Q: The target is stress response protein NhaX from Nitrososphaeria: MIKNILVTDDGTEVSNRAFEVASEIAKPCDAHVTLLYVVDLIEDPNTMIFGNNKDLIEKAKLMNLKTSKENQWIKKVQQNINKLNQQNITSESICLTGNAAEKILEYASTKKVDMIVKGSSNRLKGISKIKALGSVTRKVSELADCPVLIVH

The starting nanobody is: QVQLVESGGGLVQPGGSLRLSCAASGSIVGKKVMGWYRQAPGKQRELVAHILPSGSTDYADSVKGRFTISRDNAKNTVYLQMNSLKPEDTAVYYCNETIRITIDGTPRLLENGNSWGQGTQVTVSS

Predicted structure:
Amino acid sequence: MIKNILVTDDGTEVSNRAFEVASEIAKPCDAHVTLLYVVDLIEDPNTMIFGNNKDLIEKAKLMNLKTSKENQWIKKVQQNINKLNQQNITSESICLTGNAAEKILEYASTKKVDMIVKGSSNRLKGISKIKALGSVTRKVSELADCPVLIVH
Amino acid sequence: QVQLVESGGGLVQPGGSLRLSCAASGSIVGKKVMGWYRQAPGKQRELVAHILPSGSTDYADSVKGRFTISRDNAKNTVYLQMNSLKPEDTAVYYCNETIRITIDGTPRLLENGNSWGQGTQVTVSS
């Protein structure tokens, strides 16, 4: 029985389609929808804090960046919450900081989520430019212990 | 657009009690997260209490044990019972629908795009 659906957001257009697909599933199932966003602050190893506290200015910049990403997500998620409310779909919205695949998998397992709905991040690989799943999507689809719906 | 009308405020001595009411023009009580907010002079508006559609409630630490949020779904009304009032509770009190999000395990309630009512003044002074 699908009663708890986890929808992930990574800021891409395909994530918007994943939200819409999850909404279409949730309504006939009378399911609760969790909207999950993960802030990944590790974007460039050369700019990350390396093991010591004397970079207090850089910690402040990192906190400002985290806050900016959170605020951008809040604007988007309010629109999605309003859409779910109009359909009488109960929801909650969660922002986590850390590695996206790890946080998604940990949340889904700990909260016993019935289904994950995630937009794919496609990458072009090799000379032929064949599309392939990004590392987050591959890890989630391979390691989740619940159904995973990947939306292209 | 849903209209919200707050009432029940007044002047009270420390240790006193008041019961605030919030009448909604639309059928949203019991279907949405409803919250009571307050704004003291020169301060930002803060969430005091909220009630989920399930009936579950939560409170700011500063009022926990003294305030009780409740509702009457048939009257489309939310209440705030305030006991053991302190001078620091002096503020204009508002109700509104809230949007609940969680950031790194910490709940944050956001204003839904509804207009705020005029609020009801609570003054606690000796």

A: All structures and binding effects here are model predictions, not experimental findings.

Q: Numbering each chain sequentially, the first mutant changes the nanobody's aspartate 104 to valine and leucine 110 to arginine, both in CDR3. What happens?

A: Asp104 forms a salt bridge with target Lys66, sits near the like-charged Glu70 and hydrogen-bonds to Cys95 and Thr97; Leu110 rests against target Gln78. The mutant ranks far lower, with no reliable pose. Losing the aspartate's polar contacts may contribute.

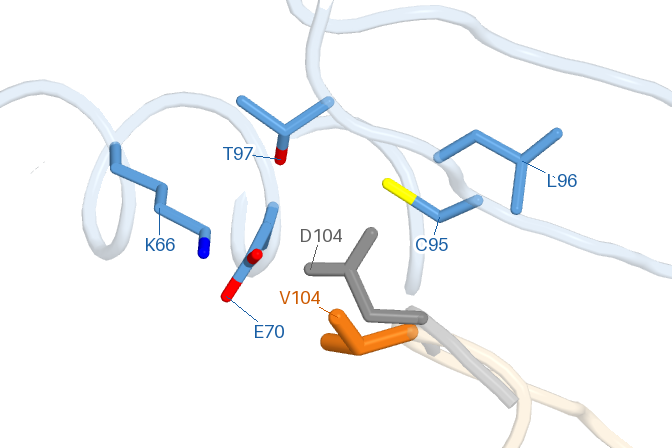
Aspartate 104 to valine near Lys66 and Thr97, with the old side chain gray, the new orange and target residues blue. These views use one predicted model apiece and draw its polar contacts as dashes; a bond that most other predictions lack is treated as absent in the text.

Q: What about isoleucine 101 to tryptophan with aspartate 104 to glutamine?

A: Ile101, also in CDR3, nestles against target Trp73, Ile74 and Ser93, while Asp104 pairs with Lys66. This ranks far lower and cannot be placed confidently. Tryptophan may be too bulky, and glutamine lacks the charge.

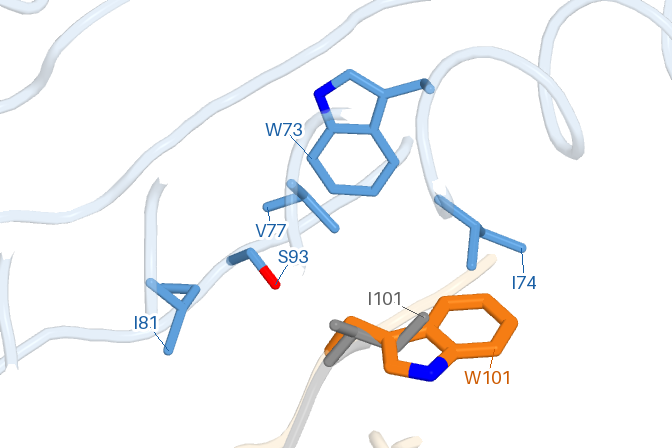
Isoleucine 101 to tryptophan near target Trp73 and Ile74.

Q: And isoleucine 101 to arginine with isoleucine 103 to threonine?

A: These isoleucines touch the target's Trp73 patch and Cys95, respectively. The ranking falls far lower, and the pose is uncertain. Both replacements put polar groups on a nonpolar surface, a likely cost.

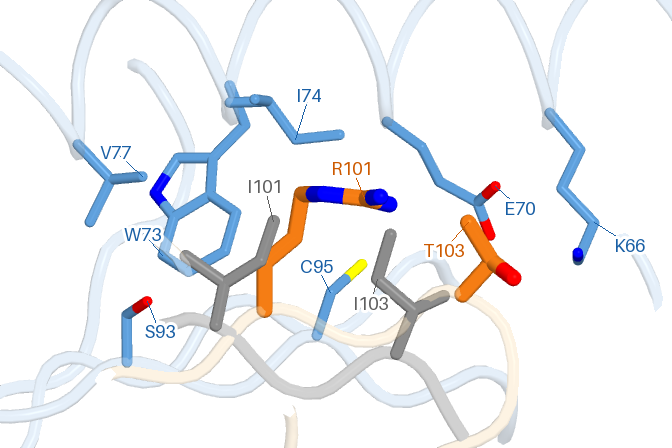
Isoleucine 101 to arginine and isoleucine 103 to threonine near target Trp73 and Cys95.

Q: How does isoleucine 101 to valine fare with proline 107 to glutamine?

A: Ile101 occupies that same patch; Pro107 has no lasting contact. They rank about level with the best design so far, still the starting one. Val101 keeps target Trp73 and Ser93 but loses Ile74, and the nanobody's Ile103 reaches Trp73. A smaller hydrophobic residue seems tolerable.

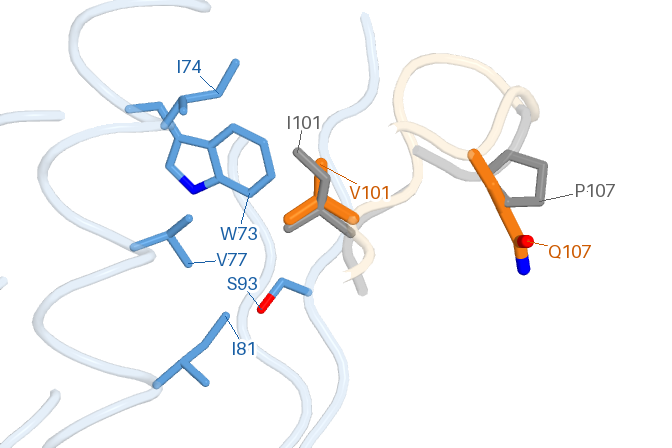
Isoleucine 101 to valine and proline 107 to glutamine, with target Trp73 and Ile74.

Q: Next, isoleucine 99 to leucine and arginine 100 to lysine?

A: Ile99 leans on target Ile81, and Arg100 grazes Ser93. The ranking hardly moves. Leu99 meets target Gln78 instead, Lys100 makes no steady contact, and the nanobody's Asn112 gains a hydrogen bond to Asn82, apparently an even trade.

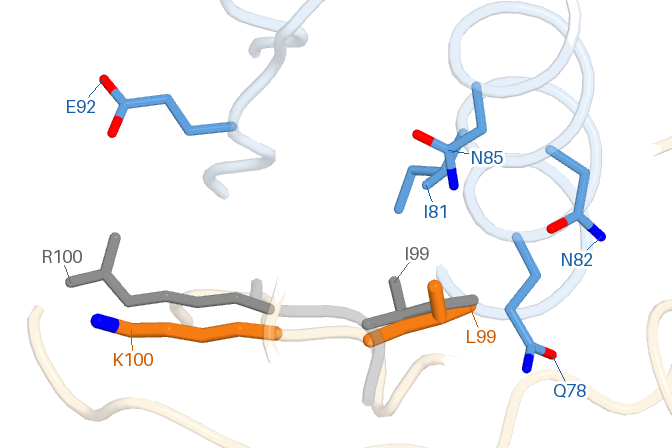
Isoleucine 99 to leucine and arginine 100 to lysine near target Gln78 and Ile81.

Q: What of leucine 52 to threonine with threonine 102 to isoleucine?

A: Leu52, in CDR2, has no steady contact. Thr102 pairs its backbone with target Ser93 and Cys95, like a neighboring β-strand. This mutant ranks about the same and is not kept. Ile102 preserves the pairing and adds contact with target Ile94, without evident benefit.

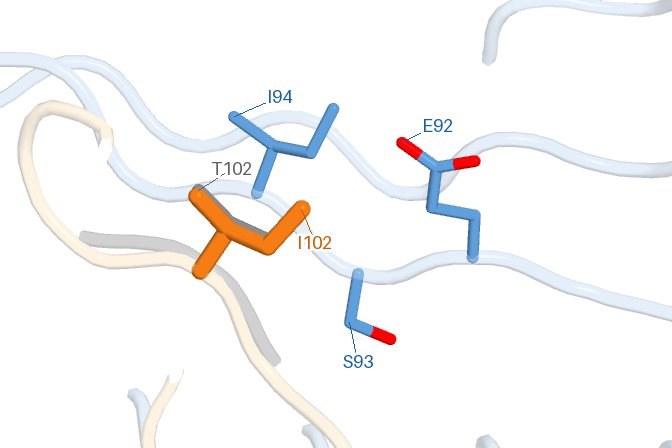
Threonine 102 to isoleucine beside target Ser93 and Ile94.

Q: Then arginine 100 to leucine and isoleucine 101 to asparagine?

A: Arg100 brushes target Ser93, and Ile101 covers Trp73 and Ile74. The pair ranks far lower, without a dependable pose. Polar asparagine probably suits that hydrophobic patch poorly.

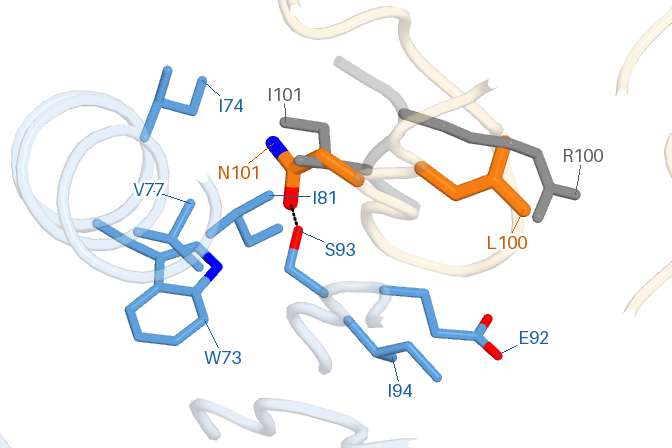
Arginine 100 to leucine and isoleucine 101 to asparagine near target Trp73 and Ser93.

Q: Isoleucine 99 to tyrosine with aspartate 104 to serine?

A: Ile99 contacts target Ile81; Asp104 engages Lys66 and Thr97. The result ranks far lower, with no trustworthy placement. Crowding by tyrosine or the missing charge could be responsible.

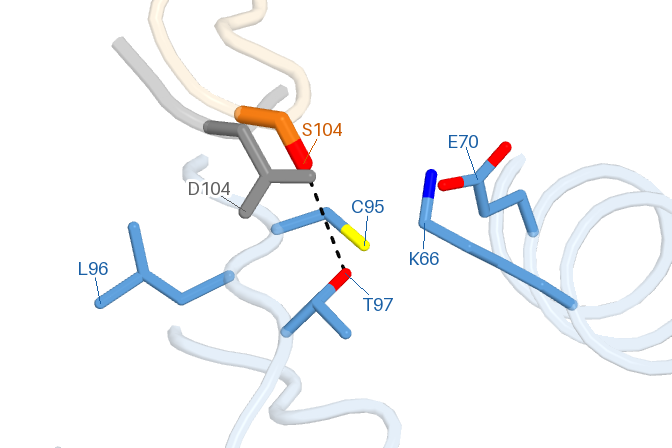
Aspartate 104 to serine near target Lys66 and Thr97.

Q: And isoleucine 101 to threonine with threonine 102 to asparagine?

A: Ile101 lies against target Trp73, and Thr102 runs alongside Ser93 and Cys95. This ranks plainly lower, and its pose is unresolved. Threonine resembles the tolerated valine in shape, so its hydroxyl may be unwelcome, though asparagine also favors strands less.

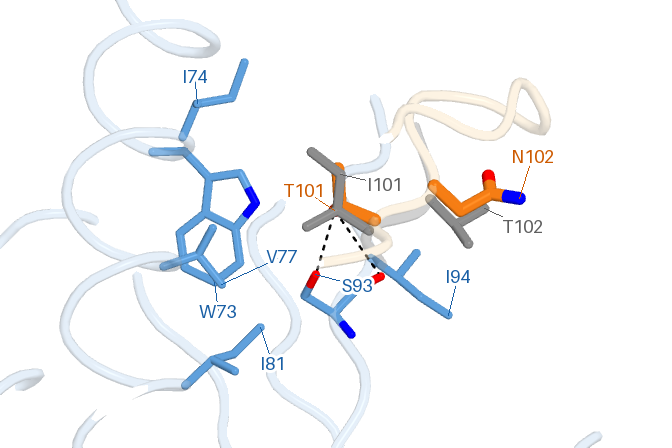
Isoleucine 101 to threonine and threonine 102 to asparagine near target Trp73 and Ile94.

Q: What about isoleucine 28 to aspartate and arginine 100 to methionine?

A: Ile28, in CDR1, has no steady contact, and Arg100 only skims target Ser93. The mutant ranks higher and becomes the best design so far. Met100 makes no lasting contact, but Asp28 just reaches target Asn88. The nanobody's Lys31 now touches Thr90, and its Lys32 hydrogen-bonds to Asn88 and the Asn85 backbone. This CDR1 foothold plausibly explains the gain.

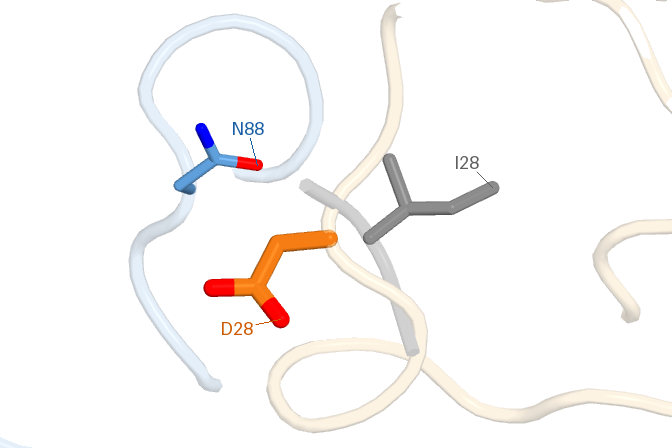
Isoleucine 28 to aspartate near target Asn88, with the old binder laid onto the new pose.

Q: From there, methionine 100 to arginine and glutamate 111 to aspartate?

A: Met100 has no steady partner; Glu111 makes a backbone hydrogen bond with target Gln78. This ranks higher, so both replacements carry forward. Asp111 keeps that bond, the restored Arg100 grazes Ser93, and the nanobody's Asn112 gains a backbone hydrogen bond with target Asn82. CDR3 may sit better against the helix, though neither replacement is isolated.

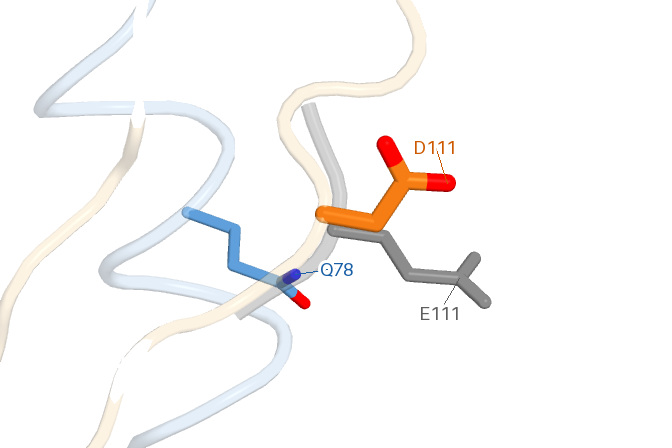
Glutamate 111 to aspartate near target Gln78.

Q: Now isoleucine 101 to valine with aspartate 104 to valine?

A: Ile101 touches target Trp73, Ile74 and Ser93; Asp104 holds Lys66, Cys95 and Thr97. The mutant ranks lower. Val101 gives up Ile74, and Val104 retains only backbone bonding to Cys95. Since Val101 was tolerated earlier, losing the Lys66 and Thr97 interactions is the likelier cause.

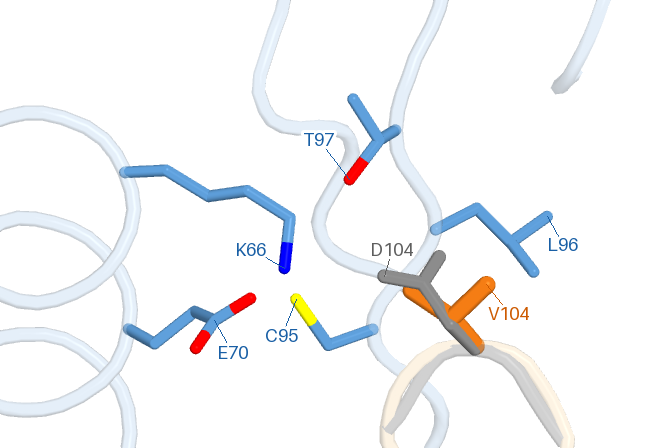
Aspartate 104 to valine near target Lys66, Cys95 and Thr97.

Q: How about lysine 32 to tyrosine and arginine 108 to lysine?

A: Lys32 hydrogen-bonds to target Asn85 and Asn88, while Arg108 lightly touches Ile74. Together they rank far lower. Tyr32 still lies against Asn85 but loses the bonds, and Lys108 has no steady contact. The nanobody's Asp28 also leaves Asn88, and its Lys31 loses a salt bridge to target Asp30, suggesting that the ring unsettles CDR1.

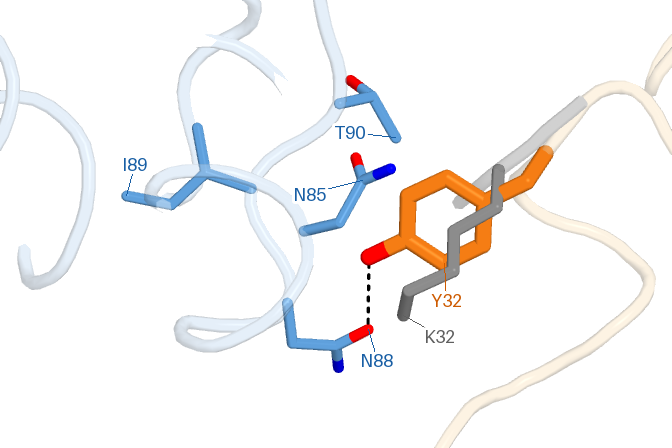
Lysine 32 to tyrosine near target Asn85 and Asn88.

Q: And isoleucine 101 to valine with aspartate 104 to glutamate?

A: Ile101 again starts on the target's Trp73 patch, and Asp104 at Lys66 and Thr97. The ranking is essentially unchanged. Val101 loses Ile74; Glu104 loses the salt bridge but keeps backbone bonds with Cys95 and Thr97 and lies along Leu96. Compared with the double valine, this favors an acidic residue at 104, even without the bridge.

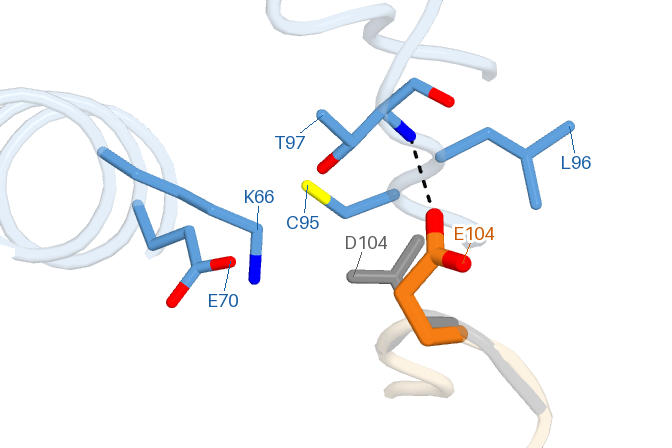
Aspartate 104 to glutamate near target Leu96 and Thr97.

Q: Aspartate 28 to threonine with arginine 100 to lysine?

A: Asp28 now rests against target Asn88 with a backbone hydrogen bond; Arg100 grazes Ser93. The mutant ties with the best design so far, which stays. Thr28 and Lys100 only brush those same partners, so close contact at 28 seems dispensable.

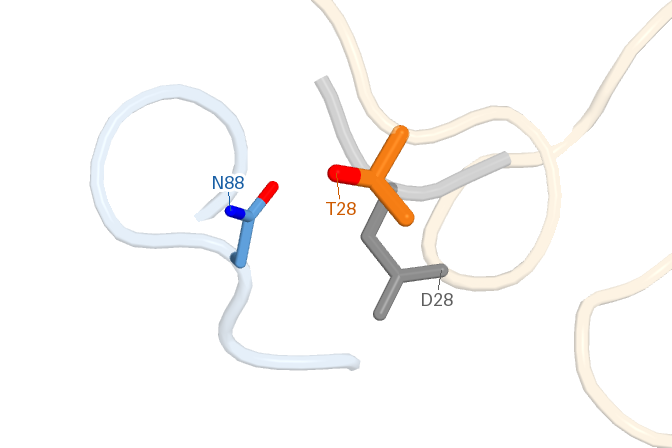
Aspartate 28 to threonine near target Asn88.

Q: What about threonine 102 to isoleucine and glycine 113 to glutamate?

A: Thr102 pairs with the target strand; Gly113 has no steady contact. This ranks higher, and both are kept. Ile102 maintains the pairing and touches target Glu92 and Ile94, while Glu113 finds no partner. The nanobody's Asn112 gains a hydrogen bond to Asn82, although Lys32 loses its hydrogen bonds and Ile101 leaves Ser93. Extra packing may help, but Ile102 brought no gain in its earlier pairing, so the credit is uncertain.

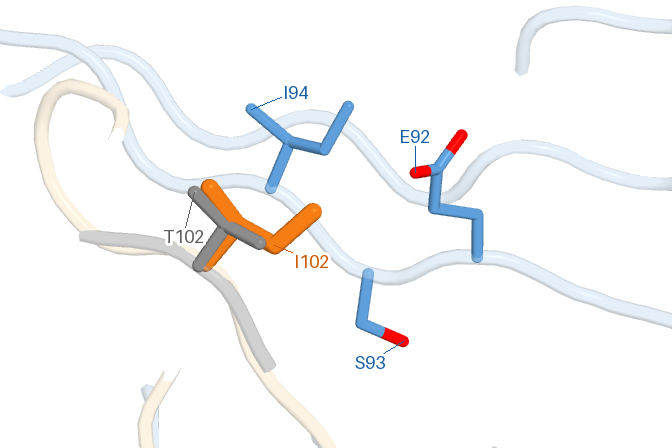
Threonine 102 to isoleucine near target Glu92 and Ile94.

Q: And aspartate 28 to glutamate with aspartate 104 to phenylalanine?

A: Asp28 hydrogen-bonds to target Asn88; Asp104 engages Lys66, Cys95 and Thr97. The mutant ranks lower. Glu28 preserves its contacts. Phe104 spreads over target Lys66, Glu70 and Cys95 through Thr97, but loses the salt bridge and Thr97 hydrogen bonds. The nanobody's Ile103 leaves Trp73 as Ile101 regains Ser93. Added bulk apparently cannot replace the polar interactions.

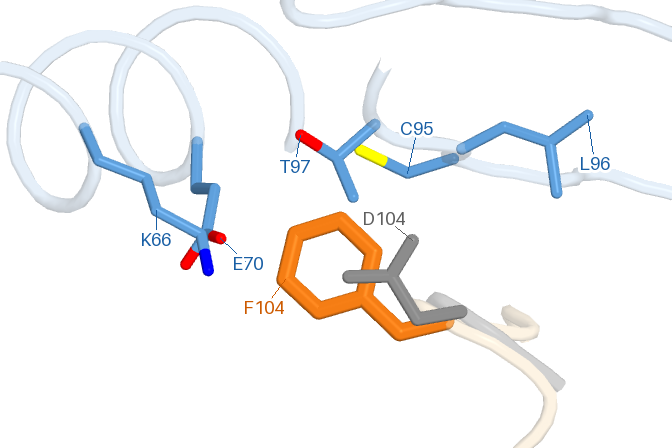
Aspartate 104 to phenylalanine near target Lys66, Glu70 and Thr97.

Q: Which design is best overall?

A: It carries isoleucine 28 to aspartate, threonine 102 to isoleucine, glutamate 111 to aspartate and glycine 113 to glutamate. It ranks far higher than the start, with a confidently predicted interface: QVQLVESGGGLVQPGGSLRLSCAASGSDVGKKVMGWYRQAPGKQRELVAHILPSGSTDYADSVKGRFTISRDNAKNTVYLQMNSLKPEDTAVYYCNETIRIIIDGTPRLLDNENSWGQGTQVTVSS

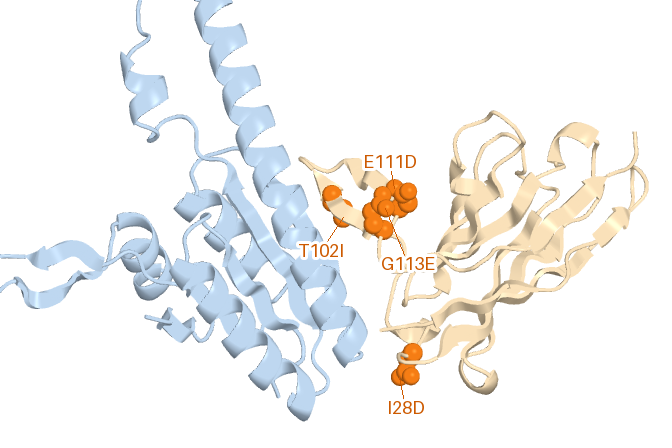
The final complex, target pale blue and nanobody pale orange, with side chains that differ from the start as orange spheres.

Q: What does this target want from a binder?

A: The predictions favor a CDR3 that pairs its backbone with target Ser93 and Cys95, using strand-friendly isoleucine or threonine at 102. Aliphatic residues at 99, 101 and 103 cover target Ile81, Trp73, Ile74 and Cys95. Position 104 prefers an acid near target Lys66 and Thr97, and the nanobody's Asn112 bonds to Asn82. In CDR1, they favor a polar residue at 28 facing target Asn88, with lysines at 31 and 32 near Asp30 and Asn85.

They argue against polar or bulky residues at 101, uncharged residues at 104 and tyrosine at 32, though each of these was seen only alongside another replacement.